# Side-chain requirements of a nanobody interface with a CHC2 zinc finger protein

The target is a bacterial CHC2 zinc finger domain-containing protein, or possibly one domain of it: KSPIEEIIGEHVQLRNSGGGNLKGICPFHDEKSPSLSVSPPRGLYYCFGCQAGGDVTRFLRDIEHLDFSEAVERLASRANITLR

The starting binder is a 125-residue nanobody: QVQLQESGGGLVQPGGSLRLSCAASGFTSDNYWMGWFRQAPGKEREFVAASEGGGGSTNYADSVKGRFTISTDNAKNTVYLQMNSLNSGDTAVYYCAAIVFIPYYSYGGGFEDYWGQGTQVTVSS

The predicted pose of the binder on its target:
């Protein structure tokens, strides 16, 4: 299971939408339809409703209100990797 | 830089069909979406359909599923939108869009949007 799928999945219920992509309700704007697309092979997400998108580092910064170094440390901690 | 050229709009009767085309240039990777958004008078621009670069997945708005089909010609970097069973709710300016991933390693990567000038689709009797 890729890091982006695991991390976004903690905030959004993701469902398979074919072609290896996942869909869910975007957590960054108030919409009930599943406009968020997640591509685990590319490590990217994008919301067609509000145009939020990026890589997993960007997602963590935006959803948990972290700076870049905090987001990187959070990712390393999840992968059980010691930062150098 | 990404440039888009779109065509294919016009006037059509209810139940009819149109095919939109959008040719693109300037991509530096396959990490992009190409597709279509539309805007009817007095409404916000809404997503219609998109296809991942490099022959990846497709995505459709619920309002057009089963009636519209997005396809690509990767050799020409062109995306097509086949619109069938058109109704008055489909009347809008249709914009080709390219949604391109920009890797900013130190800040986390994001997407930049590029837009065509729009092509009018009018469904009326």
């Amino acid at each position: 299971k890729s890091p982006i799928e695991e991390i976004i999945g903690e905030h959004v219920q993701l469902r398979n939408s074919g072609g290896g992509n996942l869909k869910g309700i975007c957590p960054f704007h108030d919409e009930k339809s599943p406009s968020l697309s997640v591509s685990p092979p590319r490590g990217l997400y994008y919301c067609f409703g509000c145009q939020a998108g990026g890589d997993v580092t960007r997602f963590l910064r935006d959803i948990e209100h972290l700076d870049f170094s905090e987001a990187v440390e959070r990712l390393a901690s999840r992968a059980n990797i010691t930062l150098r | 830089q990404v440039q888009l050229q779109e065509s294919g709009g016009g006037l059509v009767q209810p139940g009819g069909s149109l095919r939109l085309s959008c040719a693109a240039s300037g991509f530096t990777s396959d990490n992009y979406w190409m597709g279509w958004f539309r805007q009817a008078p007095g409404k916000e621009r809404e997503f219609v359909a998109a296809s991942e670069g490099g022959g990846g997945s497709t995505n459709y708005a619920d309002s057009v599923k089963g009636r519209f089909t997005i396809s690509t010609d990767n050799a020409k970097n062109t995306v097509y939108l086949q619109m069938n069973s058109l109704n008055s709710g489909d009347t809008a300016v249709y914009y080709c869009a390219a949604i391109v991933f920009i890797p900013y390693y130190s800040y986390g990567g994001g997407f930049e949007d590029y837009w065509g000038q729009g092509t009018q689709v009018t469904v009326s009797s």

The site spans target strands bearing Asn21, Leu44, Tyr46 and Gly54, loop residues Phe48 and Asp55, and helical residues Arg42, Arg58 and Arg61. The nanobody's CDR1 and CDR2 loops meet Arg42, while CDR3 runs across the strands toward Arg61. Numbering is sequential along each chain and follows no antibody scheme.

All structures and binding effects described here come from prediction rather than measurement. Each step makes one or more swaps in the baseline, the best design so far, and is judged against it.

## The Phe48 contact and the strand surface

The first step changes tryptophan 33 to asparagine and asparagine 59 to leucine. Here the swaps sharply lower predicted binding. In the baseline, both binder residues lie against target Phe48, and Asn59 also hydrogen-bonds to target Lys23. The variant has no reliable pose. Losing an aromatic partner for Phe48 or a polar partner for Lys23 could each be responsible.

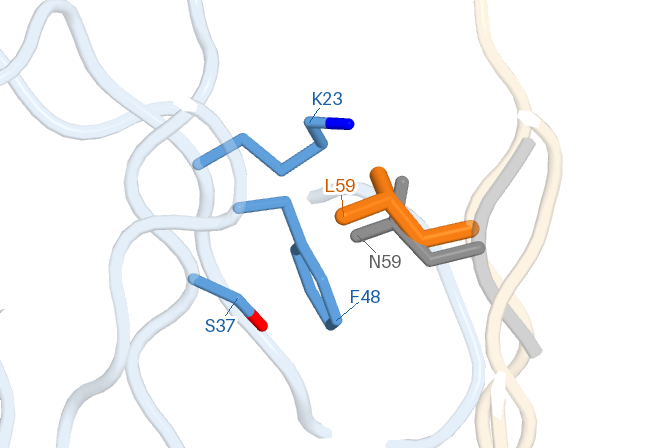
Asparagine 59 to leucine, overlaid on the earlier pose, with the old side chain gray, the new one orange, and target Lys23, Ser37 and Phe48 blue. Each close-up shows one of several predicted models, with close polar atoms joined by dashes; a bond that most other predictions lack is treated as absent in the text.

Our calculations indicate that serine 57 to lysine, isoleucine 99 to leucine and phenylalanine 101 to proline together strongly disfavor complex formation. Binder Ser57 originally hydrogen-bonds to target Asn21, Ile99 rests on target Tyr46, and Phe101 covers target Leu44, Gly54 and Asp55. No dependable complex emerges afterwards. Proline removes a broad ring and constrains the backbone, but its effect cannot be separated from the others.

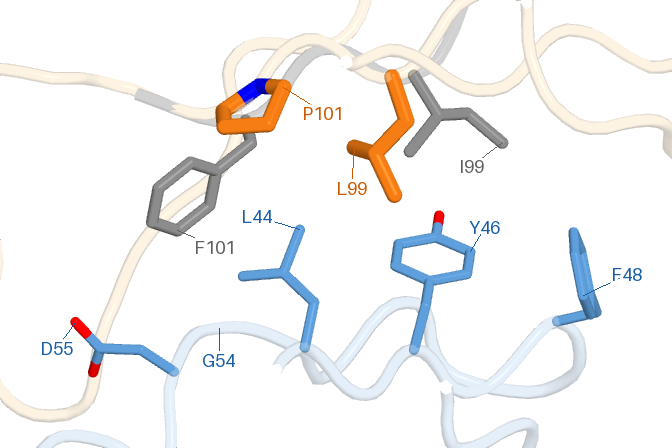
Isoleucine 99 to leucine and phenylalanine 101 to proline, overlaid on the earlier pose, with target Leu44, Tyr46, Phe48, Gly54 and Asp55.

Applied to this binder, phenylalanine 101 to tyrosine, tyrosine 107 to glutamine and phenylalanine 111 to tyrosine are predicted to benefit binding. Tyr101 keeps the old ring's packing and adds a hydrogen bond to target Asp55. Where Tyr107 made a backbone hydrogen bond to target Arg61, Gln107 lies against that arginine and hydrogen-bonds to it, while its backbone engages target Arg58. Tyr111 stays on target Tyr46, Gly53 and Gly54 but leaves Leu44. Adding polar contacts while retaining the rings at 101 and 111 may explain the gain, and all three swaps enter the baseline.

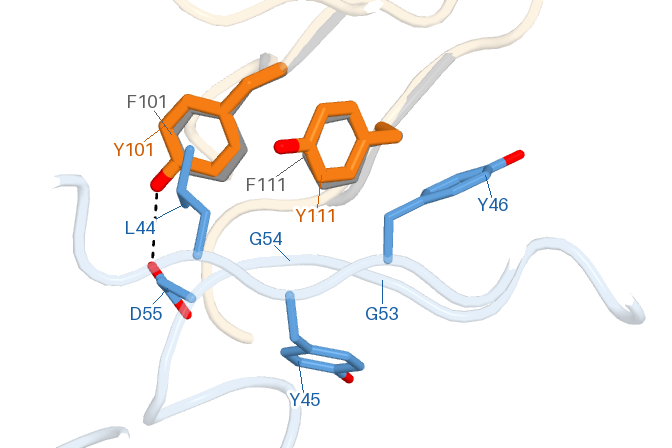
Phenylalanines 101 and 111 to tyrosine, with target Leu44, Tyr45, Tyr46, Gly53, Gly54 and Asp55.

The next step combines aspartate 30 to glycine, glycine 54 to proline and tyrosine 101 to phenylalanine. What this variant does to modelled binding is reduce it greatly. In the baseline, the binder's Asp30 backbone hydrogen-bonds to target Arg42, which binder Gly54 only grazes. The variant cannot be placed with confidence. Phe101 lacks the hydroxyl for bonding to target Asp55, but the starting design tolerates it, so altered backbone flexibility at 30 or 54 probably contributes.

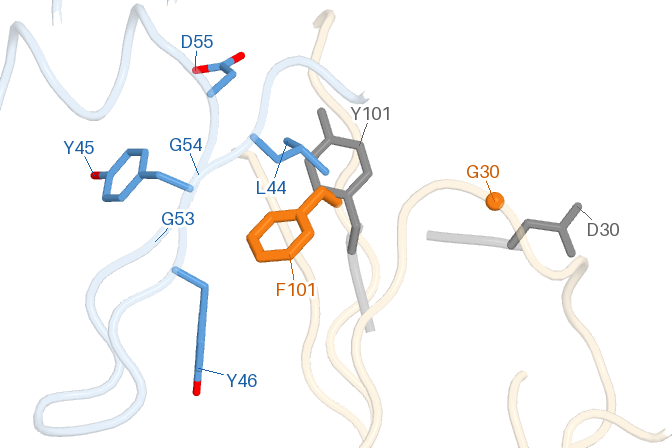
Tyrosine 101 to phenylalanine and aspartate 30 to glycine, with target Leu44, Tyr46, Gly54 and Asp55 among the residues drawn.

## CDR2 and CDR3 at the arginine flanks

What glycine 55 to serine produces is essentially unaltered predicted binding. The glycine has no persistent partner, and the serine merely brushes target Arg42, suggesting a peripheral position. Elsewhere, binder Gln107 loses its hydrogen bond to target Arg61. The baseline stays as it is.

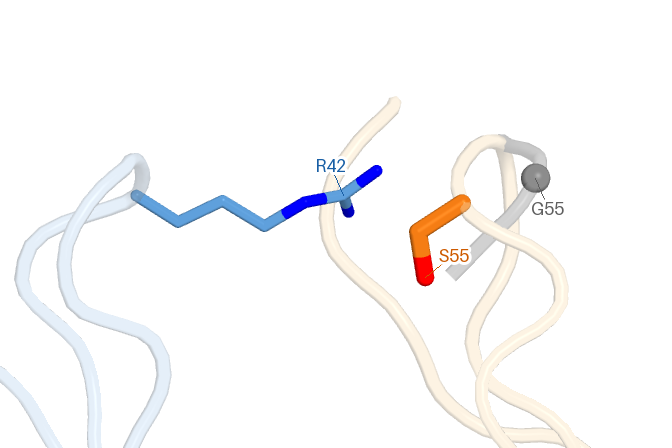
Glycine 55 to serine, with target Arg42.

Here alanine 50 to glutamate, together with tyrosine 101 to glutamine, lowers computed binding severely. Binder Ala50 sits against target Phe48, where a larger, charged side chain would probably fit poorly. Glutamine at 101 can form hydrogen bonds but offers no flat ring to target Leu44 and Gly54. Without a trustworthy pose, both explanations remain inferences.

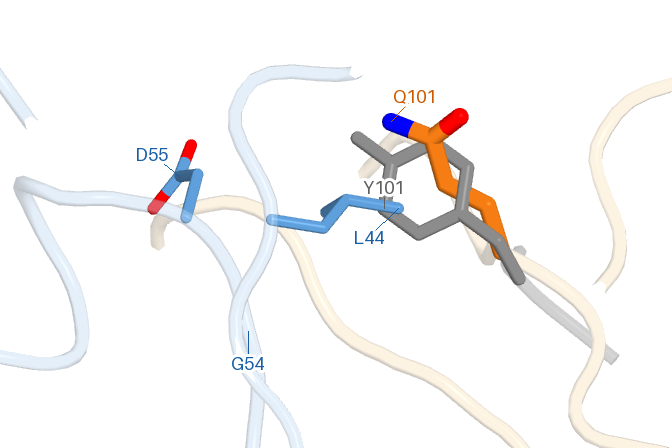
Tyrosine 101 to glutamine, with target Leu44, Gly54 and Asp55.

For glutamate 52 to aspartate, serine 57 to histidine and tyrosine 104 to isoleucine, our calculations indicate much less favorable complex formation. In the baseline, Glu52 forms a salt bridge with target Arg42, both Glu52 and Ser57 hydrogen-bond to target Asn21, and Tyr104 scarcely reaches target Arg58. The variant finds no convincing placement. Aspartate may be too short for this polar network, or histidine too bulky beside target Gly19.

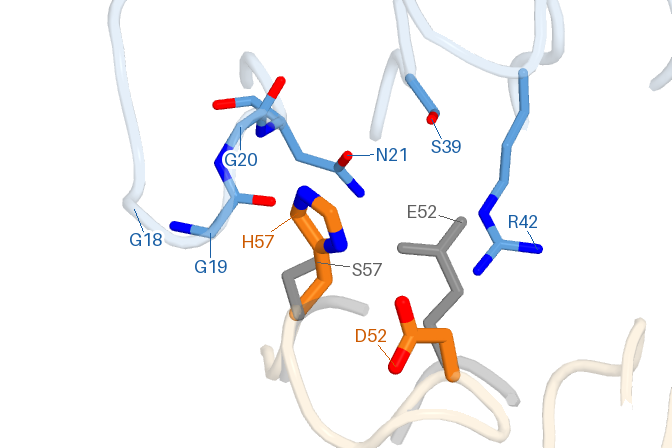
Glutamate 52 to aspartate and serine 57 to histidine, overlaid on the earlier pose, with target Gly18 to Asn21, Ser39 and Arg42.

Applied to the baseline, glycine 110 to lysine is predicted to be beneficial. The glycine only skims the target, whereas Lys110 lies along target Arg58. Its neighbor Tyr111 trades contact with target Gly54 for packing against Leu44 and Tyr45, and gains a backbone-to-backbone hydrogen bond with target Gly53. Since lysine and arginine are both positive, the benefit more plausibly comes from aliphatic packing and a reseated loop than from charge. Lys110 is carried forward.

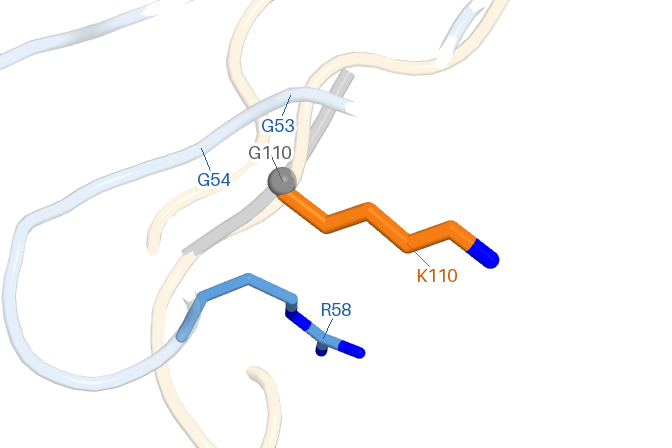
Glycine 110 to lysine, with target Gly53, Gly54 and Arg58.

The following step changes aspartate 30 to proline and glycine 108 to aspartate. Relative to the baseline, this variant greatly reduces expected binding. Asp108 replaces a backbone hydrogen bond to target Arg58 with salt bridges to Arg58 and Arg61, but the binder shifts. Its residue 30 leaves target Arg42, Tyr101 loses target Asp55, and Gln107 no longer rests on Arg61. Either swap could drive the movement, and the new salt bridges apparently cannot compensate.

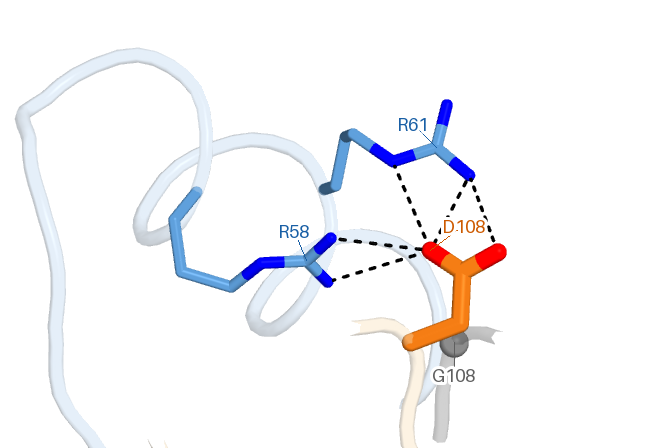
Glycine 108 to aspartate, with the old binder overlaid on the new pose beside target Arg58 and Arg61.

What tyrosine 101 to threonine and tyrosine 111 to proline produce is far weaker predicted binding. The two baseline rings cover target Leu44 to Tyr46 and Gly53 to Asp55, and the variant has no credible pose. Neither replacement offers comparable surface, and proline could also disturb the backbone pairing with target Gly53.

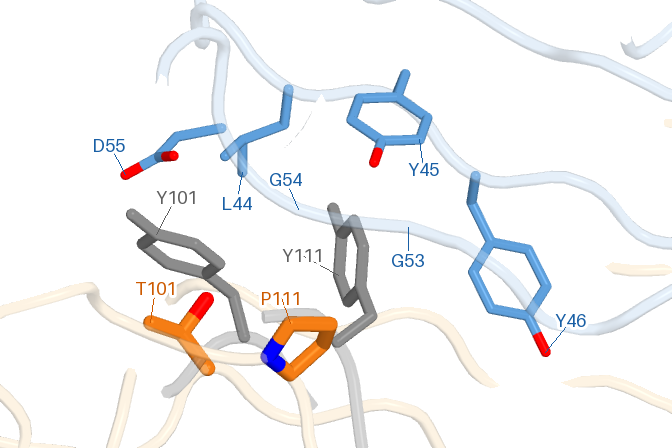
Tyrosine 111 to proline and tyrosine 101 to threonine, overlaid on the earlier pose, with target Leu44 to Tyr46 and Gly53 to Asp55.

## Around target Arg42

Here glutamate 52 to tyrosine lowers modelled binding steeply. The salt bridge to target Arg42 and the hydrogen bond to target Asn21 disappear, and Tyr52 finds no lasting contact. The pose moves, and binder Asp30, Asn31 and Gly53 all lose their hydrogen bonds to Arg42. This single swap suggests that the glutamate organizes the whole network around the arginine.

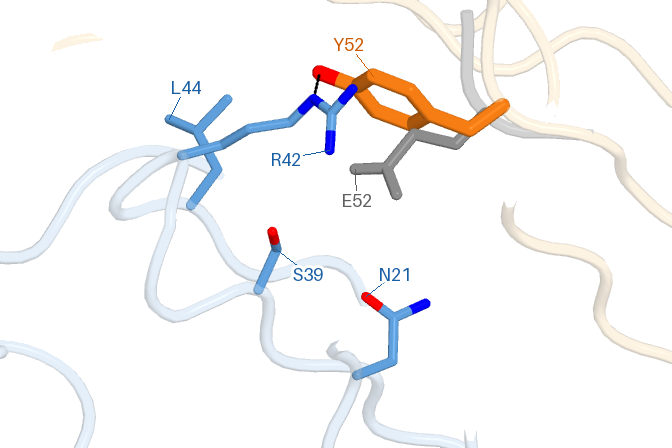
Glutamate 52 to tyrosine, with target Asn21, Ser39, Arg42 and Leu44.

Our calculations indicate that asparagine 31 to tyrosine strongly disfavors the complex. Asn31 hydrogen-bonds to target Arg42 and touches target Leu44, while Tyr31 makes only glancing contact with Arg42. Hydrogen bonds from binder Asp30 to Arg42 and from binder Ser57 to target Gly19 also vanish. A compact amide seems to fit here where a large ring does not.

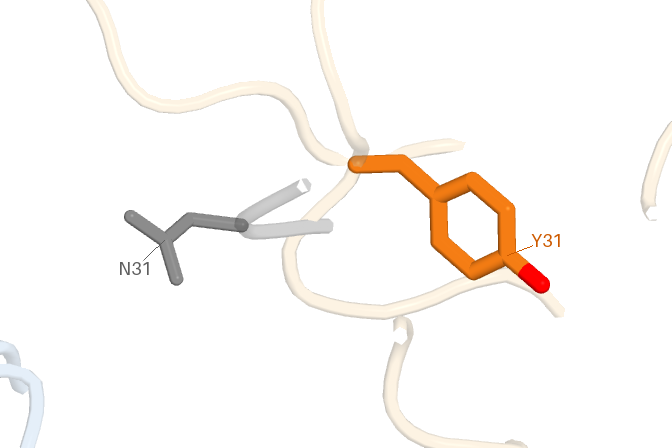
Asparagine 31 to tyrosine, with the old binder overlaid on the new pose and no target residue near enough to draw.

## The CDR3 footprint and its margins

Applied together, glycine 55 to serine and aspartate 113 to asparagine are predicted to benefit binding. Asn113 keeps the aspartate's hydrogen bond to target Tyr46, though not its packing there, and adds one to target Gln51, plausibly because an amide can donate as well as accept. In the binder framework, Phe37 gains contact with Gln51 and Asp62 bonds to target Ser33, although binder Asp30 loses its bond to target Arg42. Ser55 makes only faint contact and was neutral in an earlier baseline, so Asn113 is the likelier contributor. Both swaps are kept.

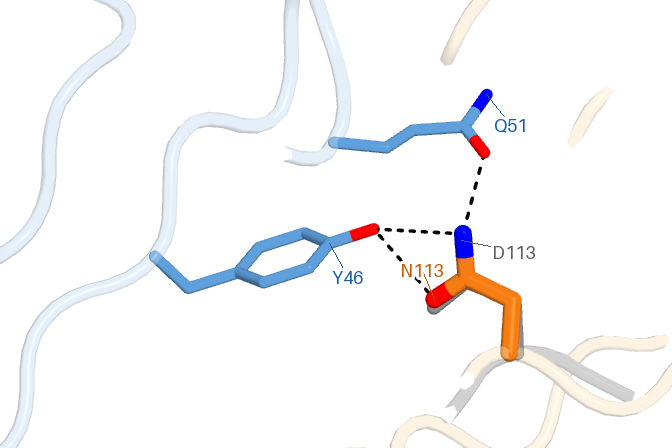
Aspartate 113 to asparagine, with target Tyr46 and Gln51.

What the serine 106 to proline variant does to predicted binding is reduce it. Both residues sit at the edge of contact with target Phe68, and binder Gln107 even regains packing against target Arg61. The contacts do not explain the decline.

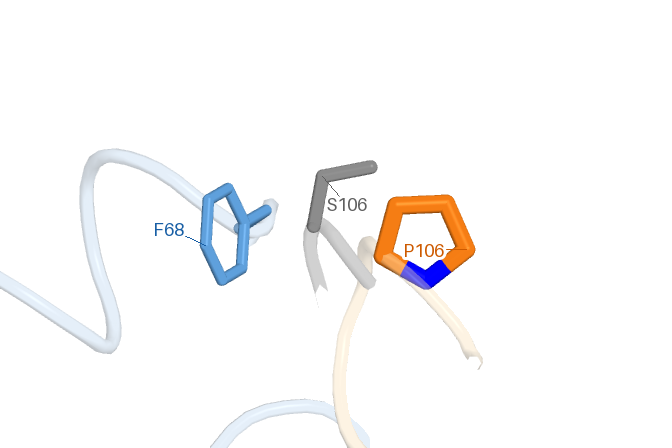
Serine 106 to proline, with target Phe68.

What tyrosine 101 to histidine produces is much weaker computed binding. The smaller ring retains target Leu44 but loses Gly54 and Asp55. Binder Gly108 and Gly109 also lose backbone hydrogen bonds to target Arg58 and Asp55, respectively, and new contacts with target Gly18 and Phe48 fail to make up the difference. The six-membered ring may therefore help seat the rest of CDR3.

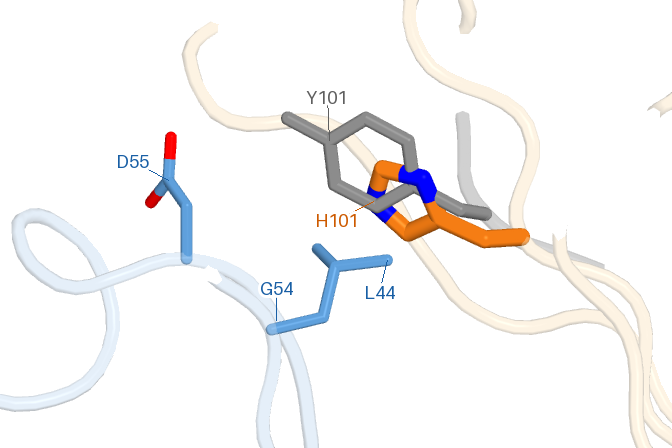
Tyrosine 101 to histidine, with target Leu44, Gly54 and Asp55.

Here aspartate 30 to arginine, tyrosine 105 to proline and asparagine 113 to arginine lower predicted binding. Arg30 restores a backbone hydrogen bond to target Arg42, while Pro105 gives up a marginal contact with target Phe68. Arg113 still touches target Gln51 but hydrogen-bonds to neither it nor Tyr46. Binder Tyr111 also loses its backbone pairing with target Gly53, and binder Trp115 leaves Gln51. These losses plausibly outweigh the gain, though no swap is isolated.

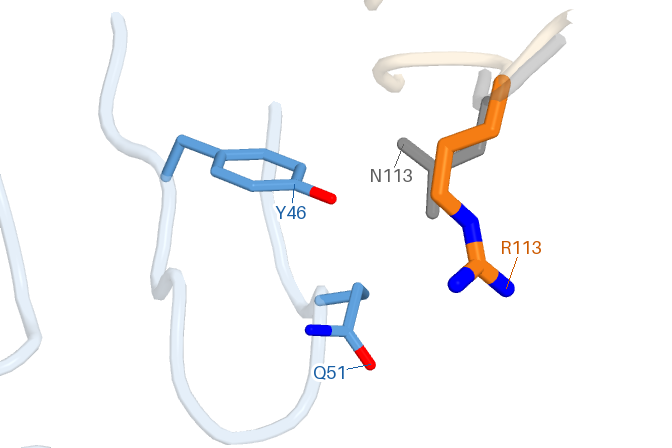
Asparagine 113 to arginine, with target Tyr46 and Gln51.

## The interface as a whole

The best design carries Ser55, Tyr101, Gln107, Lys110, Tyr111 and Asn113. Its interface is modelled with confidence, and it is predicted to bind far better than the starting nanobody.

Its sequence is: QVQLQESGGGLVQPGGSLRLSCAASGFTSDNYWMGWFRQAPGKEREFVAASEGGSGSTNYADSVKGRFTISTDNAKNTVYLQMNSLNSGDTAVYYCAAIVYIPYYSQGGKYENYWGQGTQVTVSS

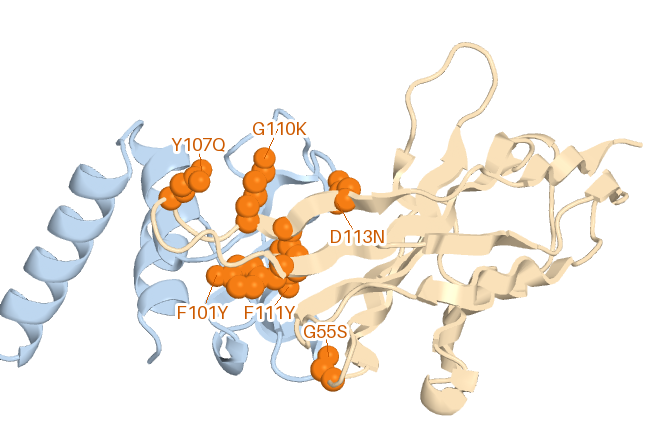
The final complex, with the target pale blue, the binder pale orange and the side chains that differ from the start as orange spheres.

The predictions favor aromatic rings at binder positions 101 and 111, spread over the target's Leu44, Tyr46 and strand glycines, with Tyr101 also bonding to target Asp55. Nearby, they favor a long side chain at 110 against target Arg58 and probably a small amide at 113 between target Tyr46 and Gln51. The backbone of binder residues 107 to 109 supplies hydrogen bonds to target Asp55, Arg58 and Arg61.

Target Arg42 is best served by binder Glu52 and a compact Asn31. Less certainly, because the evidence comes from combined swaps, the predictions favor a small polar residue at binder position 57 and retaining Trp33, Ala50 and Asn59 around target Phe48.

They disfavor tyrosine at 31 or 52, a smaller residue at 101, and salt bridges gained at the cost of the pose. Every variant that introduces a proline into a binding loop is also predicted to bind more weakly, although only at position 106 is that swap tested alone.